# Fitting a minibinder to a bacterial iron-sulfur cluster assembly protein

The site on this bacterial iron-sulfur cluster assembly protein poses a mixed chemical problem: a binder must cover exposed hydrocarbon while accommodating the acidic groups beside it. A loop places a glutamate between a proline and a phenylalanine, and nearby, a second loop leads into a helix bearing aliphatic and aromatic side chains. All structures and effects on binding described here were computed, and none has been tested experimentally.

Target sequence: MVDRESLNEIEKQVFDRVITVRDPEFGQTIGSRGLIDEVRVEGDTAYVTYHLTVPFCPDVFALYIGGEIRKKALEVPGIEKAVVRVSGHIHAEALNQKLQEGGG

Starting minibinder, 77 residues: NNYYFSPEEIAESIVEYYRYRADYMAYEEGKSKDEVKRILRRRMKRISSFLSSQGYEKAKELLREKMRRLYREIDAR

The two are predicted to dock like this:
């Protein structure tokens, strides 16, 4: 779980945006479930790592959440790119490949 | 960001996830068939709304059909 107070100003802005994404199965925000594991900004690129409530969550839900995180991160002024990774999922490698390819 | 999924892929992945969840609730948590089905129906309301919000109307239709089969399987166990 991310310690918001350890984040710099632009990282706080990214964090505050990405935690508003809602889980499609339960409707709760991913922030309220503690699903964001890392937020880091280097230059104009945000790096966000998240996990899901269970490691076998359907891929469509997992990728939806990752895509929404990307959209929210890109709303922050100064962020031009977002690298989003899922951790702990049984299909993590394949999902992360799709997350890198599917920013269109 | 839009990641392509066919309607069949969406519906099948969701029903298989809930097949696992249903078996777990019945055999590991000892829930009755009726309680398992009530929980699944509640989840399906939210998931149907989600699929509609994403424009996945065909997937929603397929999921409804697949879930009806899952409910019959639960009753038969």
């Amino acid at each position: 779980m991310v310690d918001r107070e350890s984040l710099n100003e632009i990282e706080k802005q990214v964090f505050d945006r990405v935690i508003t994404v809602r889980d499609p199965e339960f409707g709760q925000t991913i922030g309220s479930r503690g699903l964001i594991d890392e937020v880091r900004v280097e230059g104009d690129t945000a790096y966000v790592t998240y996990h899901l409530t269970v490691p076998f969550c359907p891929d469509v839900f997992a990728l939806y959440i990752g895509g929404e995180i990307r959209k929210k991160a890109l709303e922050v002024p100064g962020i031009e790119k977002a690298v989003v990774r899922v951790s702990g999922h049984i299909h993590a490698e394949a999902l992360n490949q799709k997350l890198q390819e599917g920013g269109g | 960001n839009n990641y392509y999924f066919s309607p069949e892929e969406i519906a099948e992945s969701i029903v298989e996830y809930y097949r696992y969840r249903a078996d777990y609730m019945a055999y590991e948590e000892g829930k009755s068939k009726d309680e398992v089905k009530r929980i699944l129906r509640r989840r399906m309301k939210r998931i149907s709304s989600f699929l509609s919000s994403q424009g996945y109307e065909k997937a929603k239709e397929l999921l409804r059909e697949k879930m009806r089969r899952l409910y019959r399987e639960i009753d038969a166990r």

The binder's N-terminal loop lay along the target helix carrying V60 and L63. Its first helix crossed the target's E25, F56 and P58, and its second faced P24, F26, F61 and Y64. Each design was compared with the working design, the best so far. Changes always refer to binder positions.

## 1. Positions 24 and 50

Y to M at position 24 and F to W at position 50 together gave a predicted gain. Position 24, in the first helix, had no persistent target contact either way. In the second helix, W50 kept the phenylalanine's contacts with the target's P24, F61 and Y64 and also reached V60. The larger indole plausibly covered this hydrophobic patch better, though the pairing prevented assigning credit. Both changes entered the working design.

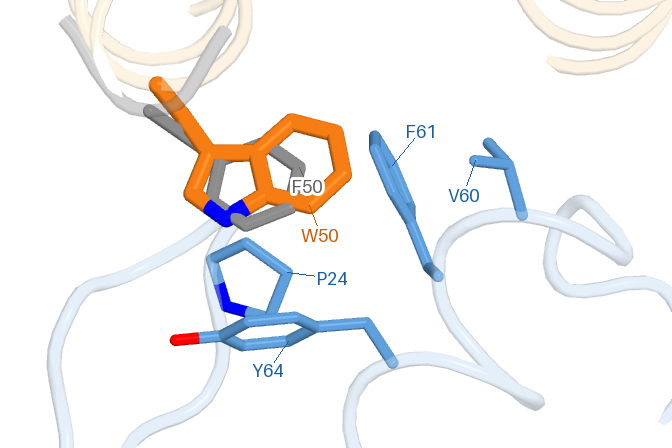
F to W at position 50 beside target P24, V60, F61 and Y64, with the old side chain gray, the new one orange and target residues blue. Dashes in these pictures mark polar contacts in a single prediction; the text follows the consensus of the predictions, so the two can differ.

## 2. Position 1

N to Q at position 1 left predicted binding about level. The terminal asparagine had rested against the target's G67 and hydrogen-bonded to its backbone, whereas the longer glutamine found no regular partner. A bond at an exposed chain end may be worth little. N1 stayed.

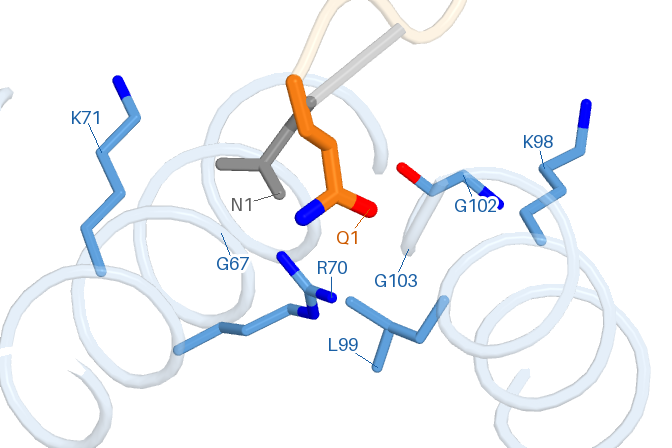
N to Q at position 1, near target G67, R70, K98 and L99.

## 3. Position 43

With R to K at position 43, no appreciable difference was predicted. This second-helix arginine had lain against the target's F26; lysine instead formed a salt bridge with E25. Exchanging aromatic packing for an ion pair was apparently an even trade, and R43 was retained.

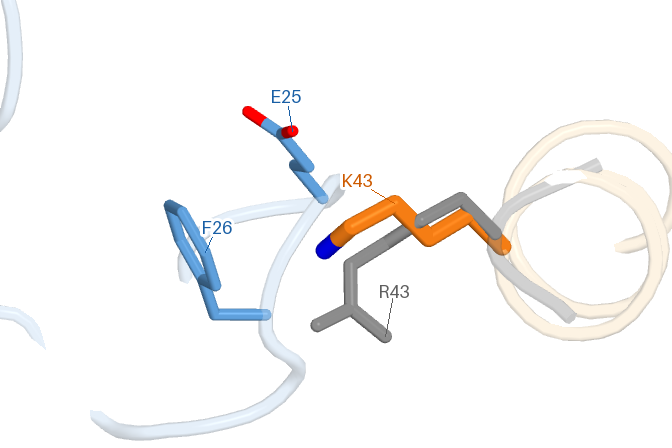
R to K at position 43, beside target E25 and F26.

## 4. Positions 5 and 50

F to H at position 5, combined with W to I at position 50, was expected to hurt. In the binder's loop, F5 had covered the target's D59, V60 and L63, but histidine offered only a hydrogen bond to D59. I50 still met the target's P24 and Y64 while losing V60 and F61. Either reduction in hydrophobic coverage could have been responsible, and neither change was kept.

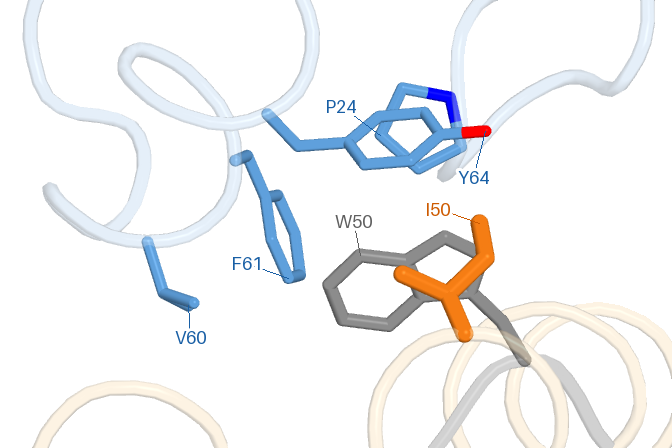
W to I at position 50, with target P24, V60, F61 and Y64.

## 5. Position 17

Y to F at position 17 was predicted to be roughly neutral. From the first helix, tyrosine had hydrogen-bonded to the target's E25 and lain against E25, F56, C57 and P58. Phenylalanine, lacking the hydroxyl, settled against V54, F56 and P58. The bond seemed dispensable while a ring covered this loop. The working design kept Y17.

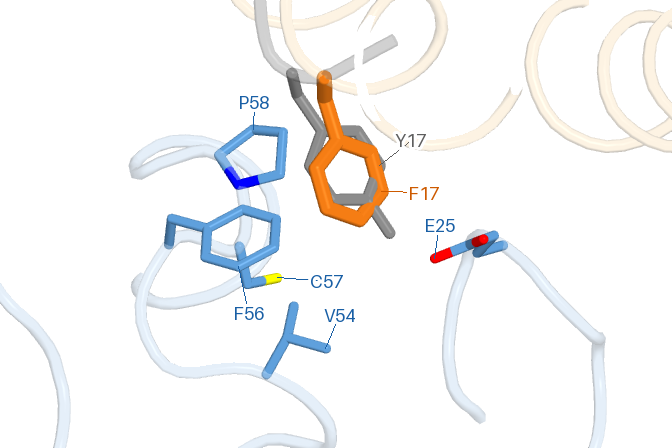
Y to F at position 17, among target E25, V54, F56, C57 and P58.

## 6. Position 17

Y to W at position 17 brought neither a predicted gain nor a loss. Tryptophan, which can also donate a hydrogen bond, preserved the tyrosine's interactions and added the target's V54. Meanwhile, the binder's I14 lost contact with target P58. The position evidently tolerated different aromatics without rewarding extra size, so Y17 remained.

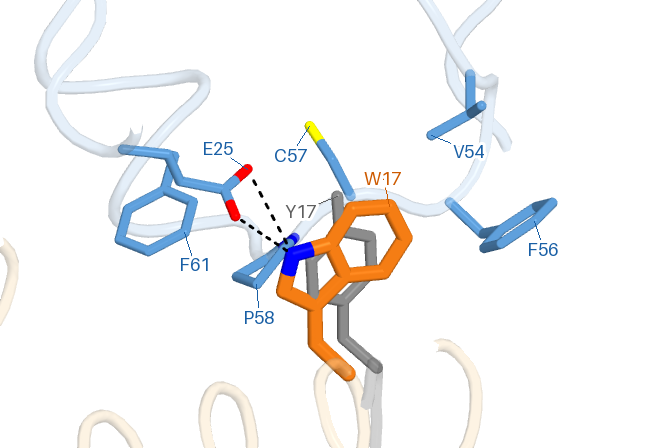
W replacing Y at position 17, near target E25, V54, F56, C57, P58 and F61.

## 7. Positions 3 and 50

Y to F at position 3 and W to Y at position 50 produced a predicted loss. In the binder's loop, F3 still touched the target's L63, K98 and L99, but gave up G102 and the hydrogen bond to R70. Y50 retained the target's P24, F61 and Y64, replacing packing against V60 with a hydrogen bond to its backbone. The missing hydroxyl, the smaller ring or both may have mattered. The pair was dropped.

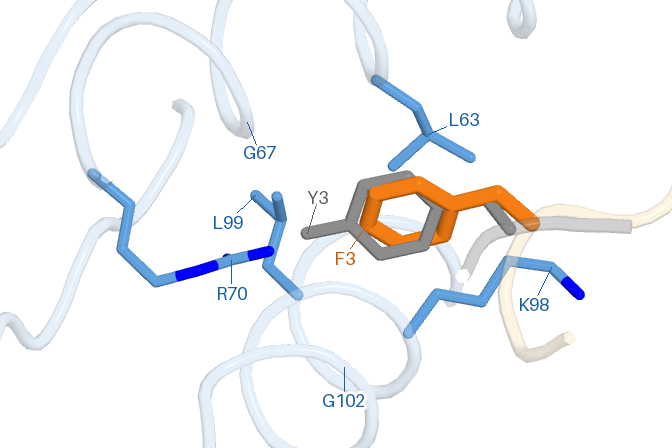
Y to F at position 3, near target L63, R70, K98, L99 and G102.

## 8. Positions 14 and 21

I to L at position 14 with R to E at position 21, both in the first helix, was expected to hurt badly. Leucine met the target's P58 and F61 just as isoleucine had, while glutamate only grazed F56, where arginine had rested. R21 had formed a salt bridge with target E25 in the starting model, so charge repulsion was a reasonable suspect. An altered fit at position 14 could not be excluded. Both changes were discarded.

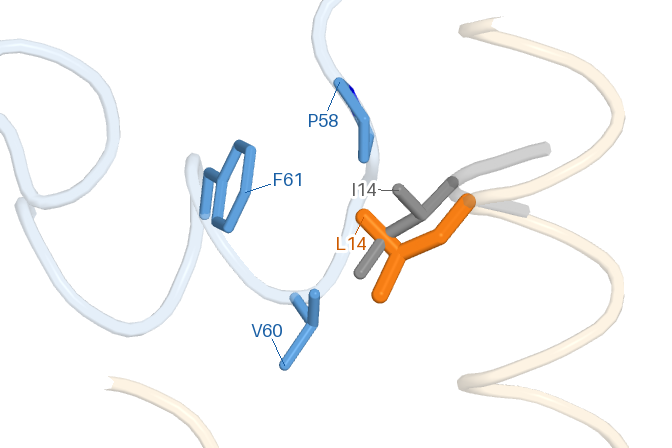
I to L at position 14, beside target P58, V60 and F61.

## 9. Position 10

A large predicted loss followed I to R at position 10. Both residues touched the target's V60 from the first helix, so the contacts offered little explanation. Possibly a long, charged side chain was costly to accommodate against this hydrophobic surface. I10 stayed.

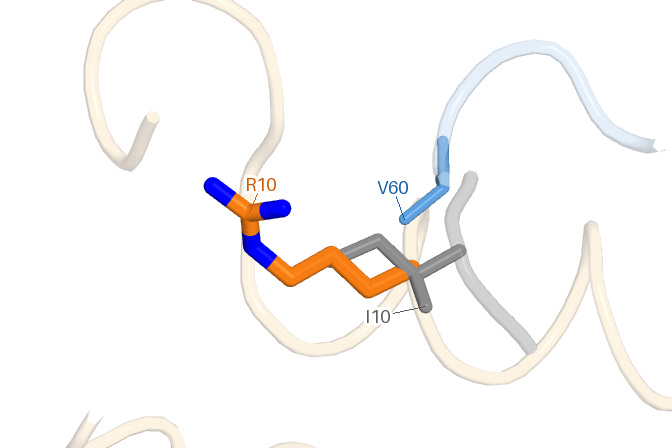
I to R at position 10, next to target V60.

## 10. Positions 5 and 46

Pairing F to W at position 5 with R to Q at position 46 was expected to hurt. W5 met the same target residues as phenylalanine: D59, V60 and L63. In the second helix, R46 had lain against the target's E25 and F26, whereas glutamine merely skimmed the loop from P24 to G27. That looser fit may have contributed, as may the added bulk at position 5. Neither was adopted.

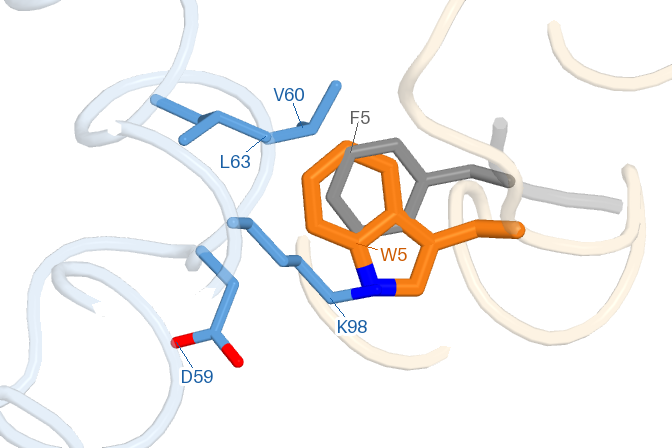
F to W at position 5, with target D59, V60, L63 and K98.

## 11. Position 46

R to K at position 46 led to a predicted loss. Lysine retained contact with the target's E25 and F26, and the binder's S13 even gained a hydrogen bond to the backbone of target D59. The contacts did not account for the result, but preserving positive charge was evidently insufficient. The working design was unchanged.

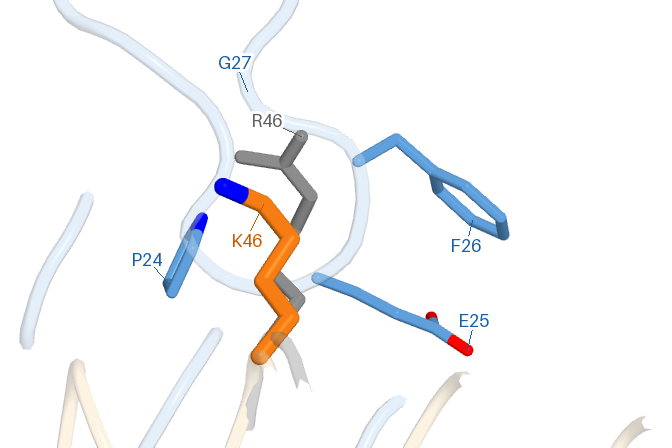
R to K at position 46, facing target P24, E25, F26 and G27.

## 12. Positions 17 and 46

Y to F at position 17, together with R to D at position 46, was expected to hurt. F17 lost the hydrogen bond to target E25 but still covered the loop around F56. D46 made no lasting contact, and the binder's R43 left target F26 for the backbone of E25. Since F17 alone had been neutral, suspicion fell on the aspartate, whose charge could repel the target's E25. The pair was set aside.

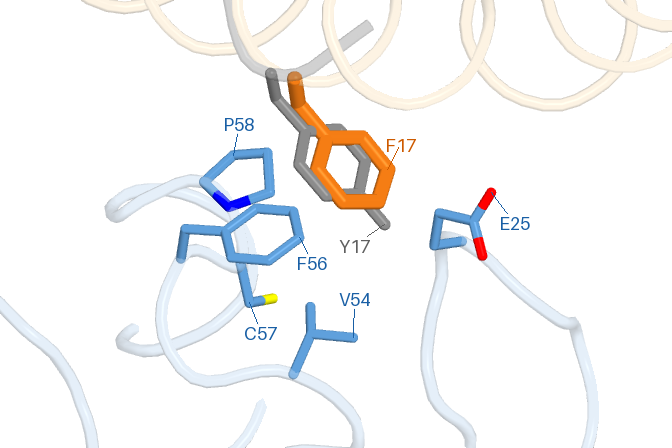
Y to F at position 17, shown with target E25, V54, F56, C57 and P58.

## 13. Position 50

For W to L at position 50, the predicted loss was large. Leucine still touched the target's P24, F61 and Y64, but both it and the binder's I10 lost contact with V60. Made alone, this change suggested that hydrophobicity was not enough: the patch seemed to need a broad ring. W50 stayed.

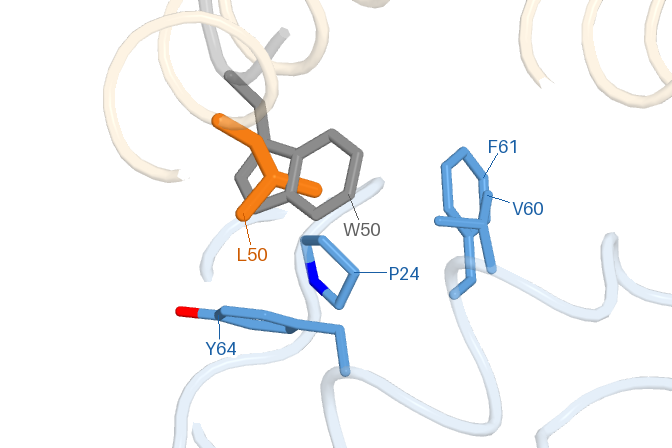
W to L at position 50, against target P24, V60, F61 and Y64.

## 14. Positions 5 and 46

F to R at position 5 and W in place of R at position 46 were together expected to hurt severely. R5 abandoned the target's D59, V60 and L63, forming no stable salt bridge despite the nearby acid. W46 gave up the target's E25 and F26 and only brushed P24. Both positions had disengaged, so the damage could not be apportioned, and neither change was kept.

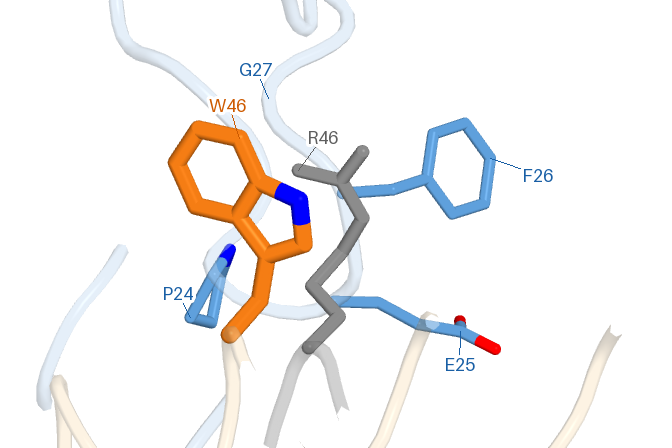
R to W at position 46, near target P24, E25, F26 and G27.

## 15. Position 46

R to N at position 46 was expected to help. Instead of lying against the target's E25 and F26, asparagine hydrogen-bonded to the backbone of E25. The binder's R43 also gained contact with target E25, and Y17 with target V54. A short, neutral amide may have suited this loop's geometry, since glutamine had reached it only loosely and aspartate cannot ordinarily donate such a bond. N46 joined the working design.

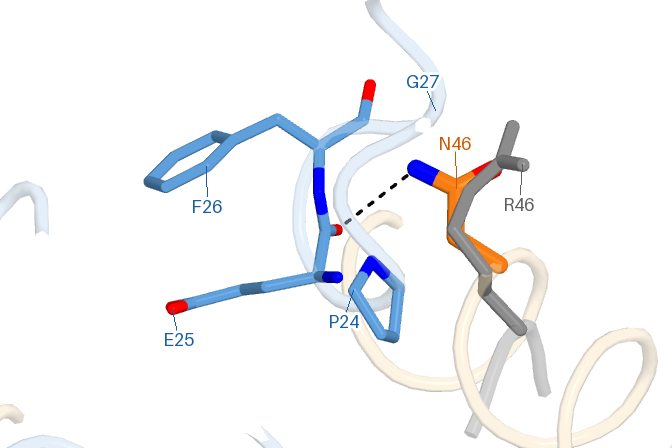
R to N at position 46, beside target P24, E25, F26 and G27.

## 16. Positions 34 and 47

D to E at position 34 with I to V at position 47 made little predicted difference. Both lay in the second helix, where position 34 had no regular target contact before or after. Valine preserved isoleucine's contacts with target E25 and F61, suggesting that the extra carbon was unnecessary. A new salt bridge between binder R43 and target E25 brought no evident net benefit. Neither change was carried forward.

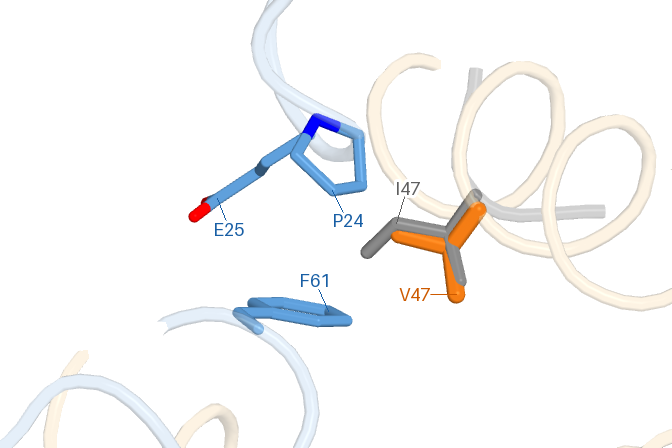
I to V at position 47, among target P24, E25 and F61.

## What the target wants from a binder

The best design overall was design 15, carrying M24, W50 and N46. Its interface was modeled with confidence, and it showed a large predicted gain over the start.

Final minibinder: NNYYFSPEEIAESIVEYYRYRADMMAYEEGKSKDEVKRILRRRMKNISSWLSSQGYEKAKELLREKMRRLYREIDAR

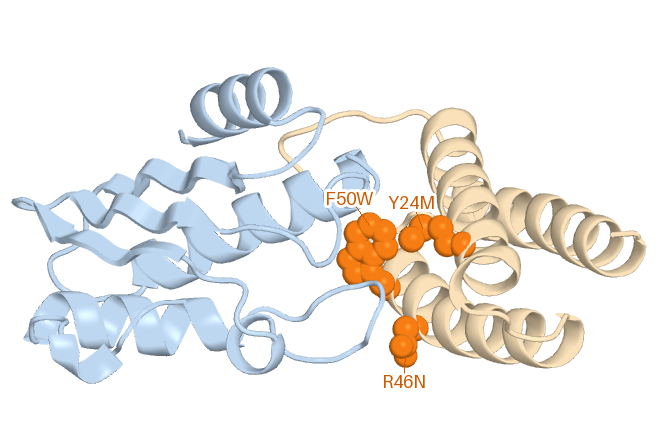
The final complex, with the target pale blue, the binder pale orange and side chains that differ from the start as orange spheres.

The predictions favored broad aromatic coverage of the target's hydrophobic surfaces. Tryptophan at binder position 50 suited the target's P24, F61 and Y64, while position 17 accepted Y, F or W over F56 and P58. The binder's Y3 and F5 covered the region around target L63, and I14 and I47 met target F61, although changes at these positions were only tested in pairs.

Around the target's E25, the models favored hydrogen-bond donors and suitably placed positive charge. The binder's Y17, Y18 and R21 engaged that glutamate, position 43 accepted R or K, and position 46 did best with asparagine bonding to its backbone.

The clearest things to avoid were leucine at position 50, arginine at position 10 and lysine at position 46. Paired changes also argued, less directly, against acids at positions 21 and 46 and polar replacements for F5. Throughout, an added hydrogen bond or salt bridge did not by itself guarantee a predicted gain.